The target was an IPT/TIG domain-containing protein from Gordonia.

Target sequence: MHTSFTPARRAATAVLATGIALGGLVAVDSAADAAPRPTVSVSKTSNLNPNGEWLTVSGKGFSGKNFGIYVGLAQDNKYGPTKQNSFGETKWLKPNEIRGGKFTTRIKVKAVSGKINCKVNRCSIRTLSAHGVPDRTQDTKTPVSFRAF

Starting nanobody, numbered sequentially along the chain: QVKLEESGGGLVQAGGSLRLSCAASERPFGDYGMAWFRQAPGAEREFVAVILWSSGSTYYADSVKGRFTISRDNAKVTVYLQMNNLKREDTAVYFCAVDPFPSGGETGAPEIYWGQGTQVTVSS

The two are predicted to dock like this:
């Protein structure tokens, strides 16, 4: 059995184990620990009211750096780091709204809003760095679905 | 609707400088960001720099840090990009963008507004 926490890397380098009979290598060999990844919880993810549904979105493990994050509903096949007009209801959380890596906020989502249409396309609640900052470590995706009108 | 007009692009030798300007037709409501992006031939549009209007806080892509400076003139609702020590890799169409995301819970999403772009060509 294997856990996804063990790999990478970070460690990578250097190696200092101070094991004796087995010398010398620098245990600076840190197995690089994987950085904590942000996670998001959404209060309801299926059978959403297509005319409007209030969702509670909570996060942990977020950095609170730079200009904070956007939290919003996006259409999956339009979404990308440079395709910012792919969002419906979206909220900007500033760094001071992300305390101890955590936030809780509410957004009201609709199946059709702005330039998205979640009646016939897959959509997700997403987080990403605000204002075009290219830090991809804050990205999350939580699929959601709406009931028929 | 905010309209954006870029200017200042052109042909410049490597090592040279250019200053881009982007004037907004009106002041966006709330606390917003004005940004520069660029798109080189055959590449996706990439982030260059952003300035938050109220605070003046800035952020730069690593590839331009130390060479480019974003600034603003509040009275003219204009953002500038001073580009120094230009390299061939900086050749691209440069786009101004306004991100008018107001804070708080709004219905409907604001759309990012883009200018038409201004060409910057760096020759060797």
């Amino acid at each position: 059995m294997h856990t996804s926490f063990t790999p990478a890397r970070r460690a990578a380098t250097a190696v200092l184990a101070t094991g004796i009979a087995l010398g010398g290598l620098v245990a600076v060999d840190s197995a690089a620990d994987a950085a904590p990844r942000p996670t998001v919880s959404v209060s309801k993810t299926s059978n959403l009211n297509p005319n409007g549904e209030w969702l509670t979105v909570s996060g942990k493990g977020f950095s609170g750096k730079n200009f904070g994050i956007y939290v919003g509903l996006a259409q999956d096949n339009k979404y990308g780091p440079t395709k910012q007009n792919s969002f419906g209801e979206t909220k900007w959380l500033k760094p001071n709204e992300i305390r101890g890596g955590k936030f809780t906020t509410r957004i009201k989502v609709k199946a059709v809003s702005g330039k998205i249409n979640c009646k016939v396309n897959r959509c997700s609640i997403r987080t990403l760095s605000a204002h075009g900052v290219p830090d991809r470590t804050q990205d999350t995706k939580t699929p959601v679905s709406f009931r028929a009108f | 609707q905010v309209k954006l007009e870029e200017s200042g692009g052109g042909l410049v030798q490597a090592g040279g400088s250019l200053r881009l300007s982007c004037a907004a037709s009106e002041r966006p409501f709330g606390d917003y960001g004005m940004a520069w992006f660029r798109q080189a031939p055959g590449a996706e549009r990439e982030f260059v720099a952003v300035i938050l209007w109220s605070s003046g806080s800035t952020y730069y892509a690593d590839s331009v840090k130390g060479r480019f400076t974003i600034s603003r003139d509040n009275a003219k609702v204009t953002v500038y990009l001073q580009m120094n020590n230009l390299k061939r890799e900086d050749t691209a169409v440069y786009f101004c963008a306004v991100d008018p995301f107001p804070s708080g819970g709004e219905t409907g999403a604001p759309e990012i507004y883009w200018g038409q772009g201004t060409q910057v060509t760096v020759s060797s």

All structures and binding effects here came from computation, not from measurement.

Round 1 swapped F to V at position 101 and I to Q at position 112, both in the nanobody's CDR3. The variant's predicted grip was about as tight as before, so the starting design remained the parent. V101 kept the phenylalanine's contacts with target Y70 and T90 and added K91 and W92, while Q112 only grazed target Q84, where isoleucine had packed. Gain and loss may have cancelled.

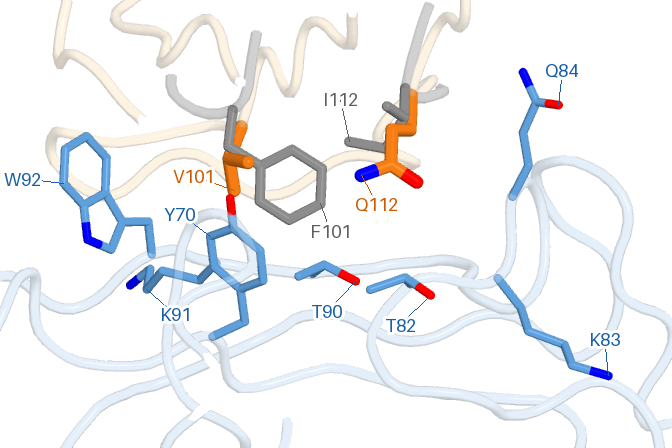
F to V at position 101 and I to Q at position 112, old side chains gray and new orange, with target residues including Y70, Q84 and W92 in blue. Each close-up shows one of several predicted models, with close polar atoms joined by dashes; the description keeps to bonds found in a majority of the models.

Round 2 changed CDR2: L to V at position 52, S to R at position 57 and Y to M at position 59. Affinity was predicted to decrease. The shorter V52 lost target W92 and H131, and M59 lost target P134. A new hydrogen bond from R57 to the backbone of target N66 apparently could not offset the thinner packing.

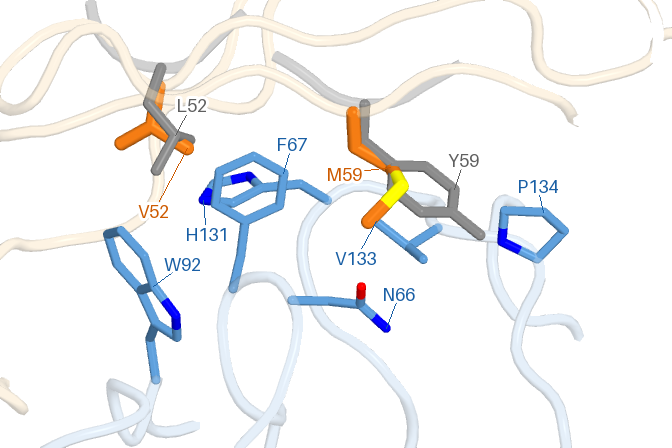
L to V at position 52 and Y to M at position 59, with target F67, W92, H131 and P134.

Round 3 swapped G to E at both position 33 in CDR1 and position 108 in CDR3. The modelled complex appeared far less stable than the parent's and had no reliable arrangement. G33 had brushed target H131, and G108 had made a backbone hydrogen bond to target E89. Crowding at the first site or charge repulsion at the second was plausible.

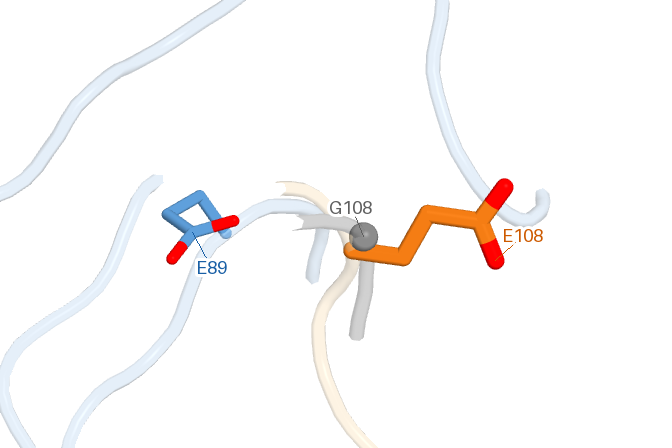
G to E at position 108, overlaid on the parent's pose beside target E89.

Round 4 swapped V to Q at position 50, E to H at position 106 and I to Y at position 112. The predicted grip was far looser, and the nanobody could not be placed with confidence. V50 in CDR2 had rested against target F67 and H131, a ring-lined spot that may suit a polar amide poorly. However, I112 had also touched the target, at Q84, whereas E106 had no steady partner.

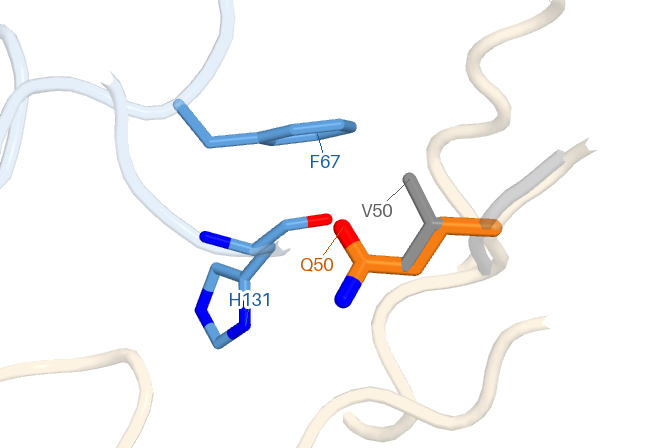
V to Q at position 50, overlaid on the parent's pose beside target F67 and H131.

Round 5 combined V to Q at position 50, F to M at position 101 and G to R at position 105. Computed affinity fell sharply, with no dependable binding mode. The swaps removed a ring from target Y70 and T90 and put a positive charge near target K91. Sharing Q50 with round 4 made that residue a suspect without isolating it.

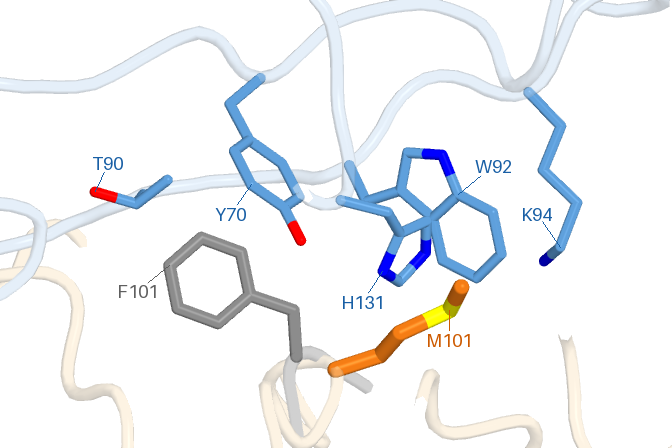
F to M at position 101, overlaid on the parent's pose near target Y70, T90 and W92.

Round 6 swapped G to Y at position 33 and I to H at position 112. The complex was predicted to be much less stable, and its geometry was uncertain. Tyrosine may not have fitted where glycine had approached target H131, though histidine could also have disturbed the packing against target Q84.

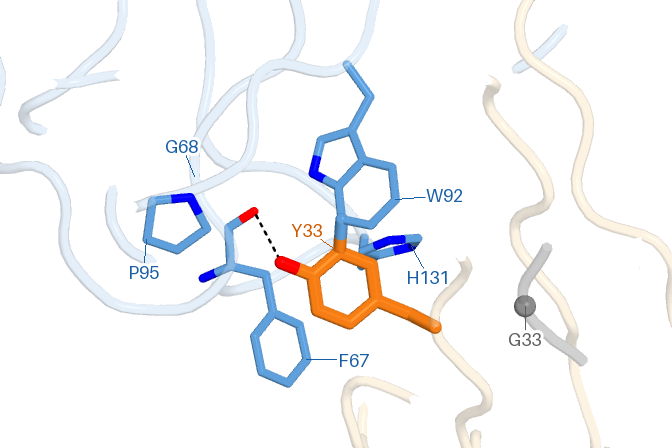
G to Y at position 33, with target F67, W92 and H131.

Round 7 swapped G to L at position 33 and Y to F at position 59. The modelled grip was far looser, again without a trustworthy pose. Position 59, which had lain against target N66, F67, V133 and P134, lost only a hydroxyl, so bulk at 33 seemed the likelier cause.

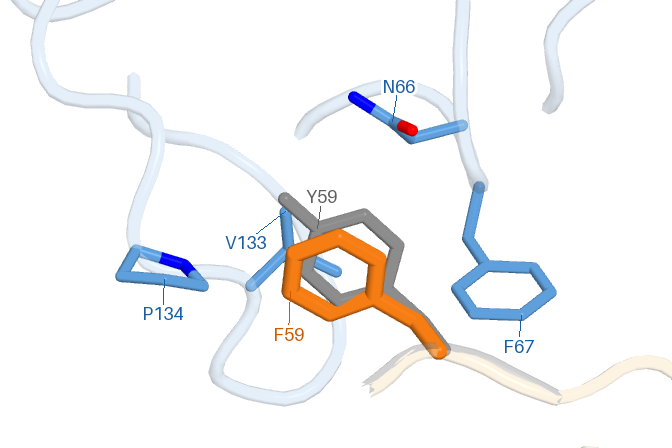
Y to F at position 59, overlaid on the parent's pose with target N66, F67, V133 and P134.

Round 8 swapped G to H at position 108 and I to S at position 112. Affinity was expected to decrease. H108 paired its backbone with that of target T90 in place of the bond to E89, and S112 stayed against target Q84 and hydrogen-bonded to it. These contacts did not explain the decline.

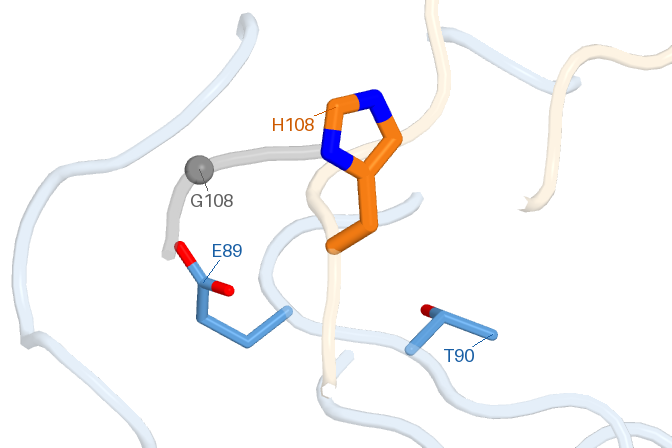
G to H at position 108 near target E89 and T90, with the parent overlaid on the variant's pose.

Round 9 swapped V to E at position 50, L to F at position 52 and D to A at position 99. The computed complex appeared far less stable and found no convincing orientation. All three original residues had touched target H131. Alanine could not make D99's hydrogen bonds to target Y70 and H131, and burying glutamate beside target F67 was probably costly too.

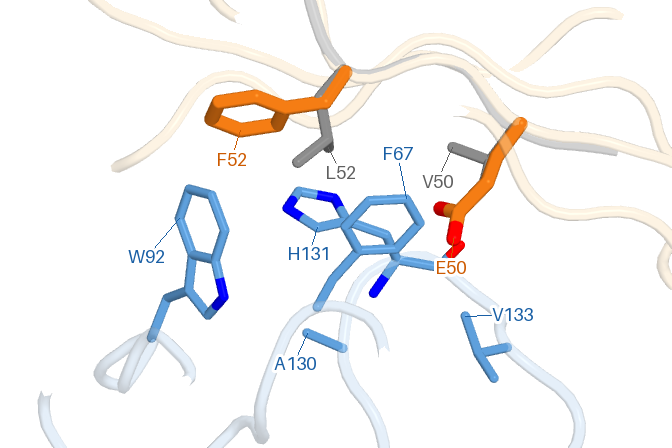
V to E at position 50 and L to F at position 52, overlaid on the parent's pose with target F67, W92 and H131.

Round 10 swapped G to Y at position 33 and D to L at position 99. The predicted grip was much looser, leaving no reliable contacts to inspect. Leucine resembles aspartate in shape but could not replace its hydrogen bonds to target Y70 and H131. That loss, crowding at 33, or both could have been responsible.

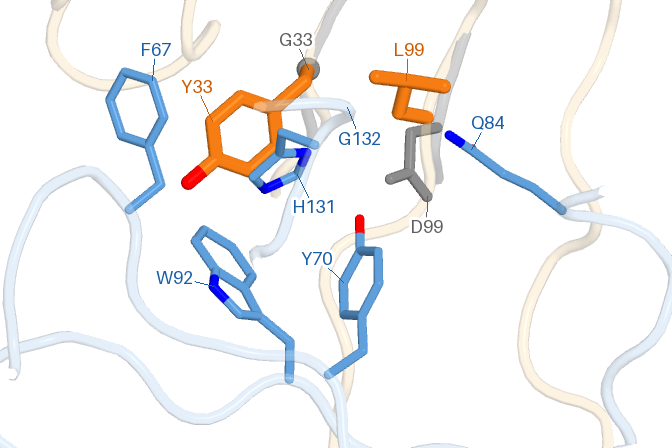
G to Y at position 33 and D to L at position 99, overlaid on the parent's pose with target Y70, Q84 and H131.

Round 11 swapped V to Y at position 50 and L to Y at position 52. Predicted affinity dropped steeply, and no clear pose emerged. Valine and leucine had nestled against target F67 and H131, with leucine also reaching W92, and there was probably too little room for two more rings.

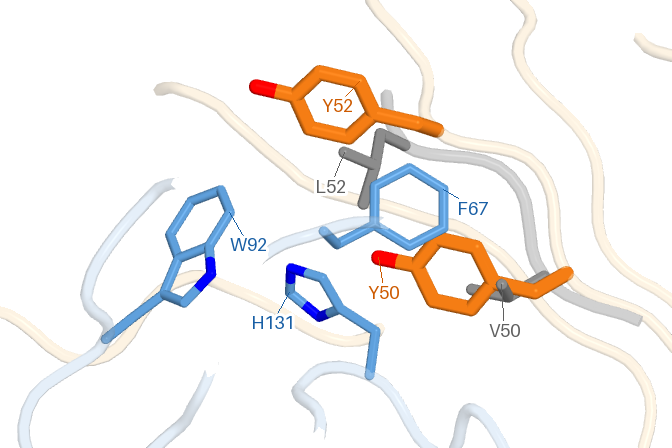
V to Y at position 50 and L to Y at position 52, with target F67, W92 and H131.

Round 12 swapped G to R at position 108, E to Q at position 111 and I to Q at position 112. The modelled complex appeared more stable, and this variant became the parent. R108 bonded backbone to backbone with target T90, replacing the bond to E89, and binder T107 also settled against T90. Q112 stayed on target Q84, while Q111 gave up a salt bridge to target K115. H108 had made the same backbone bond in round 8, so that bond alone did not explain the gain.

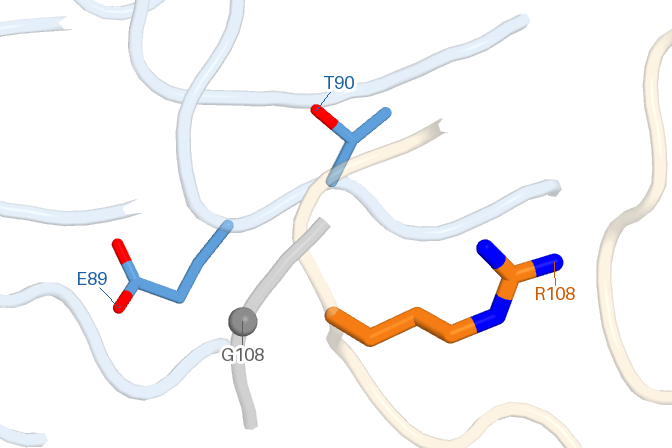
G to R at position 108, with target E89 and T90.

Round 13 swapped R to G at position 108 and A to S at position 109. The predicted grip was looser than the new parent's. Glycine kept the backbone pairing with target T90, and S109 hydrogen-bonded to the backbone of target G114, which alanine had only skimmed. Nothing in these contacts accounted for the loss.

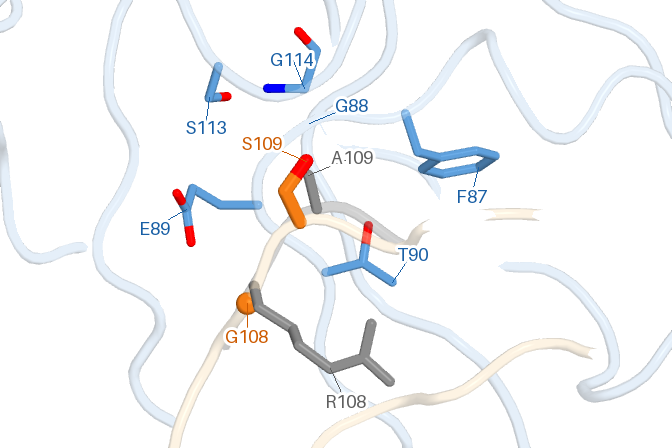
R to G at position 108 and A to S at position 109, with target G88, E89, T90 and G114.

Round 14 swapped P to R at position 100 and F to V at position 101. Affinity was predicted to increase, and both swaps were carried forward. R100, like the proline, had no steady target contact, while V101 added target K91 to Y70, T90 and W92. New backbone hydrogen bonds ran from binder P102, G104 and R108 to target W92, K91 and E89, respectively. Losing the rigid proline and the bulky ring may have let CDR3 lie closer along this strand. V101 had come with no net gain in round 1, so context probably mattered.

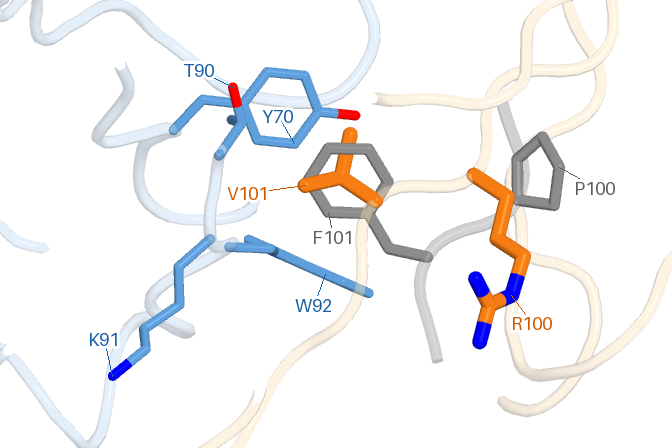
P to R at position 100 and F to V at position 101, with target Y70, T90, K91 and W92.

Round 15 swapped G to Q at position 33, S to N at position 57 and Q to N at position 112. The computed complex appeared far less stable than the parent's. Q33 hydrogen-bonded to target H131, and N57 stayed on target F67. The shorter N112 still touched target Q84 but lost the hydrogen bonds that Q112 had by then formed to the backbone of target T82 and Q84. That loss, or the strain of fitting a side chain at 33, may have outweighed the new bond.

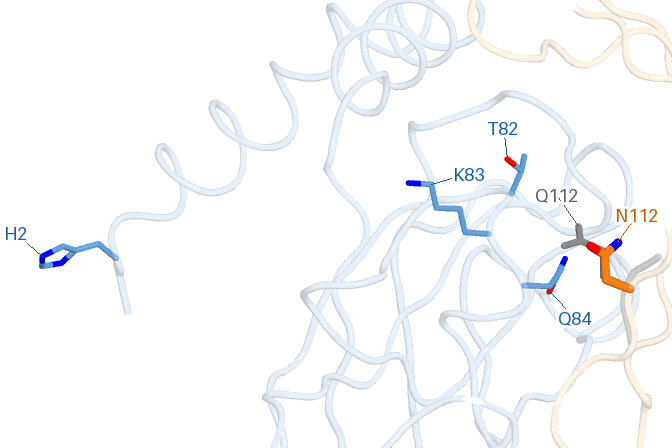
Q to N at position 112, with target T82, K83 and Q84.

Round 16 swapped Y to L at position 59 and V to W at position 101. The modelled grip was far looser. L59 lost target P134. W101 gained a hydrogen bond to target Y70 and contact with F87 but left K91 and W92, and the backbone bonds from binder P102 and G104 disappeared. The large indole may have pushed the loop off the strand.

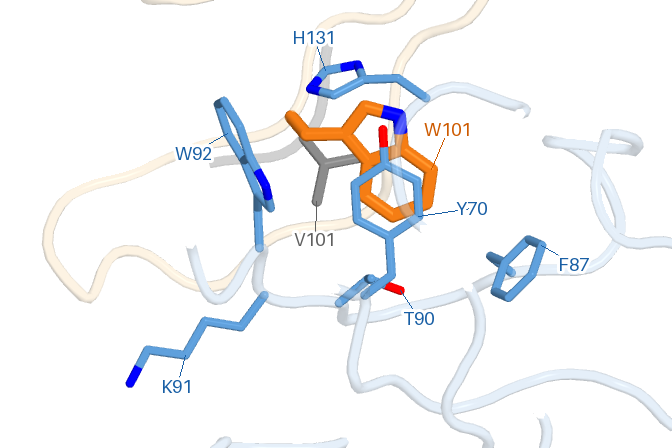
V to W at position 101, with target Y70, F87, T90, K91 and W92.

Round 17 swapped S to N at position 103 and R to G at position 108. Affinity was expected to increase, and the variant became the parent. N103 kept serine's contact with target W92 and also reached K94. G108 preserved both backbone bonds to target E89 and T90, although binder G104 lost its bond to target K91 and binder T107 lost its packing. Since G108 had accompanied a decline in round 13, N103 was the likelier contributor, but neither swap was tested alone.

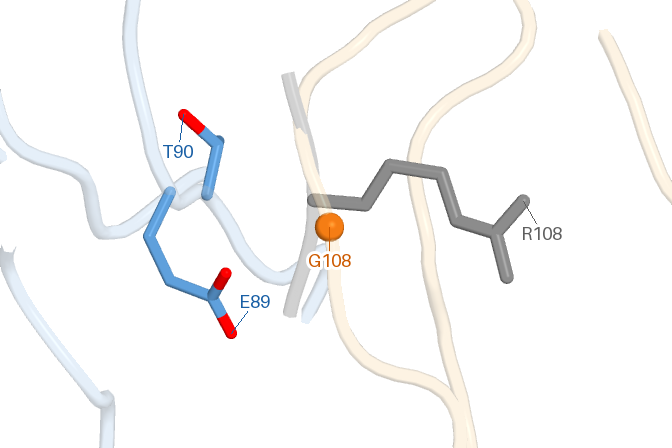
R to G at position 108, with target E89 and T90.

The round 17 design was the best overall, with a confidently modelled interface and far better predicted binding than the start. It carried R100, V101, N103, Q111 and Q112, all in CDR3, with position 108 back to glycine.

Final nanobody: QVKLEESGGGLVQAGGSLRLSCAASERPFGDYGMAWFRQAPGAEREFVAVILWSSGSTYYADSVKGRFTISRDNAKVTVYLQMNNLKREDTAVYFCAVDRVPNGGETGAPQQYWGQGTQVTVSS

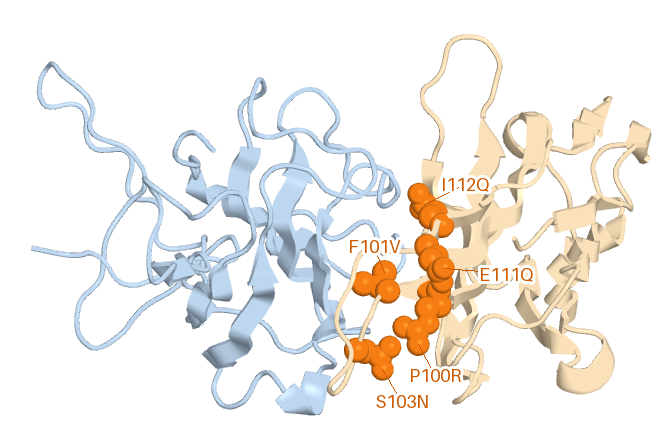
The whole final complex, with the target pale blue, the nanobody pale orange and side chains that differ from the start as orange spheres.

The predictions favored a binder whose CDR3 followed the target strand from E89 to W92, held by backbone hydrogen bonds from positions 102 and 108. That fit went with a compact valine at 101, arginine in place of proline at 100, and asparagine at 103 reaching target W92 and K94. Aspartate at 99 supplied a hydrogen bond to target Y70, and glutamine at 112 had the length to bond to the backbone of target T82 and Q84. The salt bridge from 111 was dispensable. Around target F67 and H131, the favored designs kept modest aliphatic side chains at 50 and 52, glycine at 33, and tyrosine at 59 extending to target P134.

The predictions disfavored every side chain tried at binder position 33, polar or aromatic replacements at 50, rings at 52, nonpolar residues at 99, tryptophan at 101, and swaps that thinned the packing at 52 or 59. Because every round combined swaps, these preferences remained inferences from groups of changes.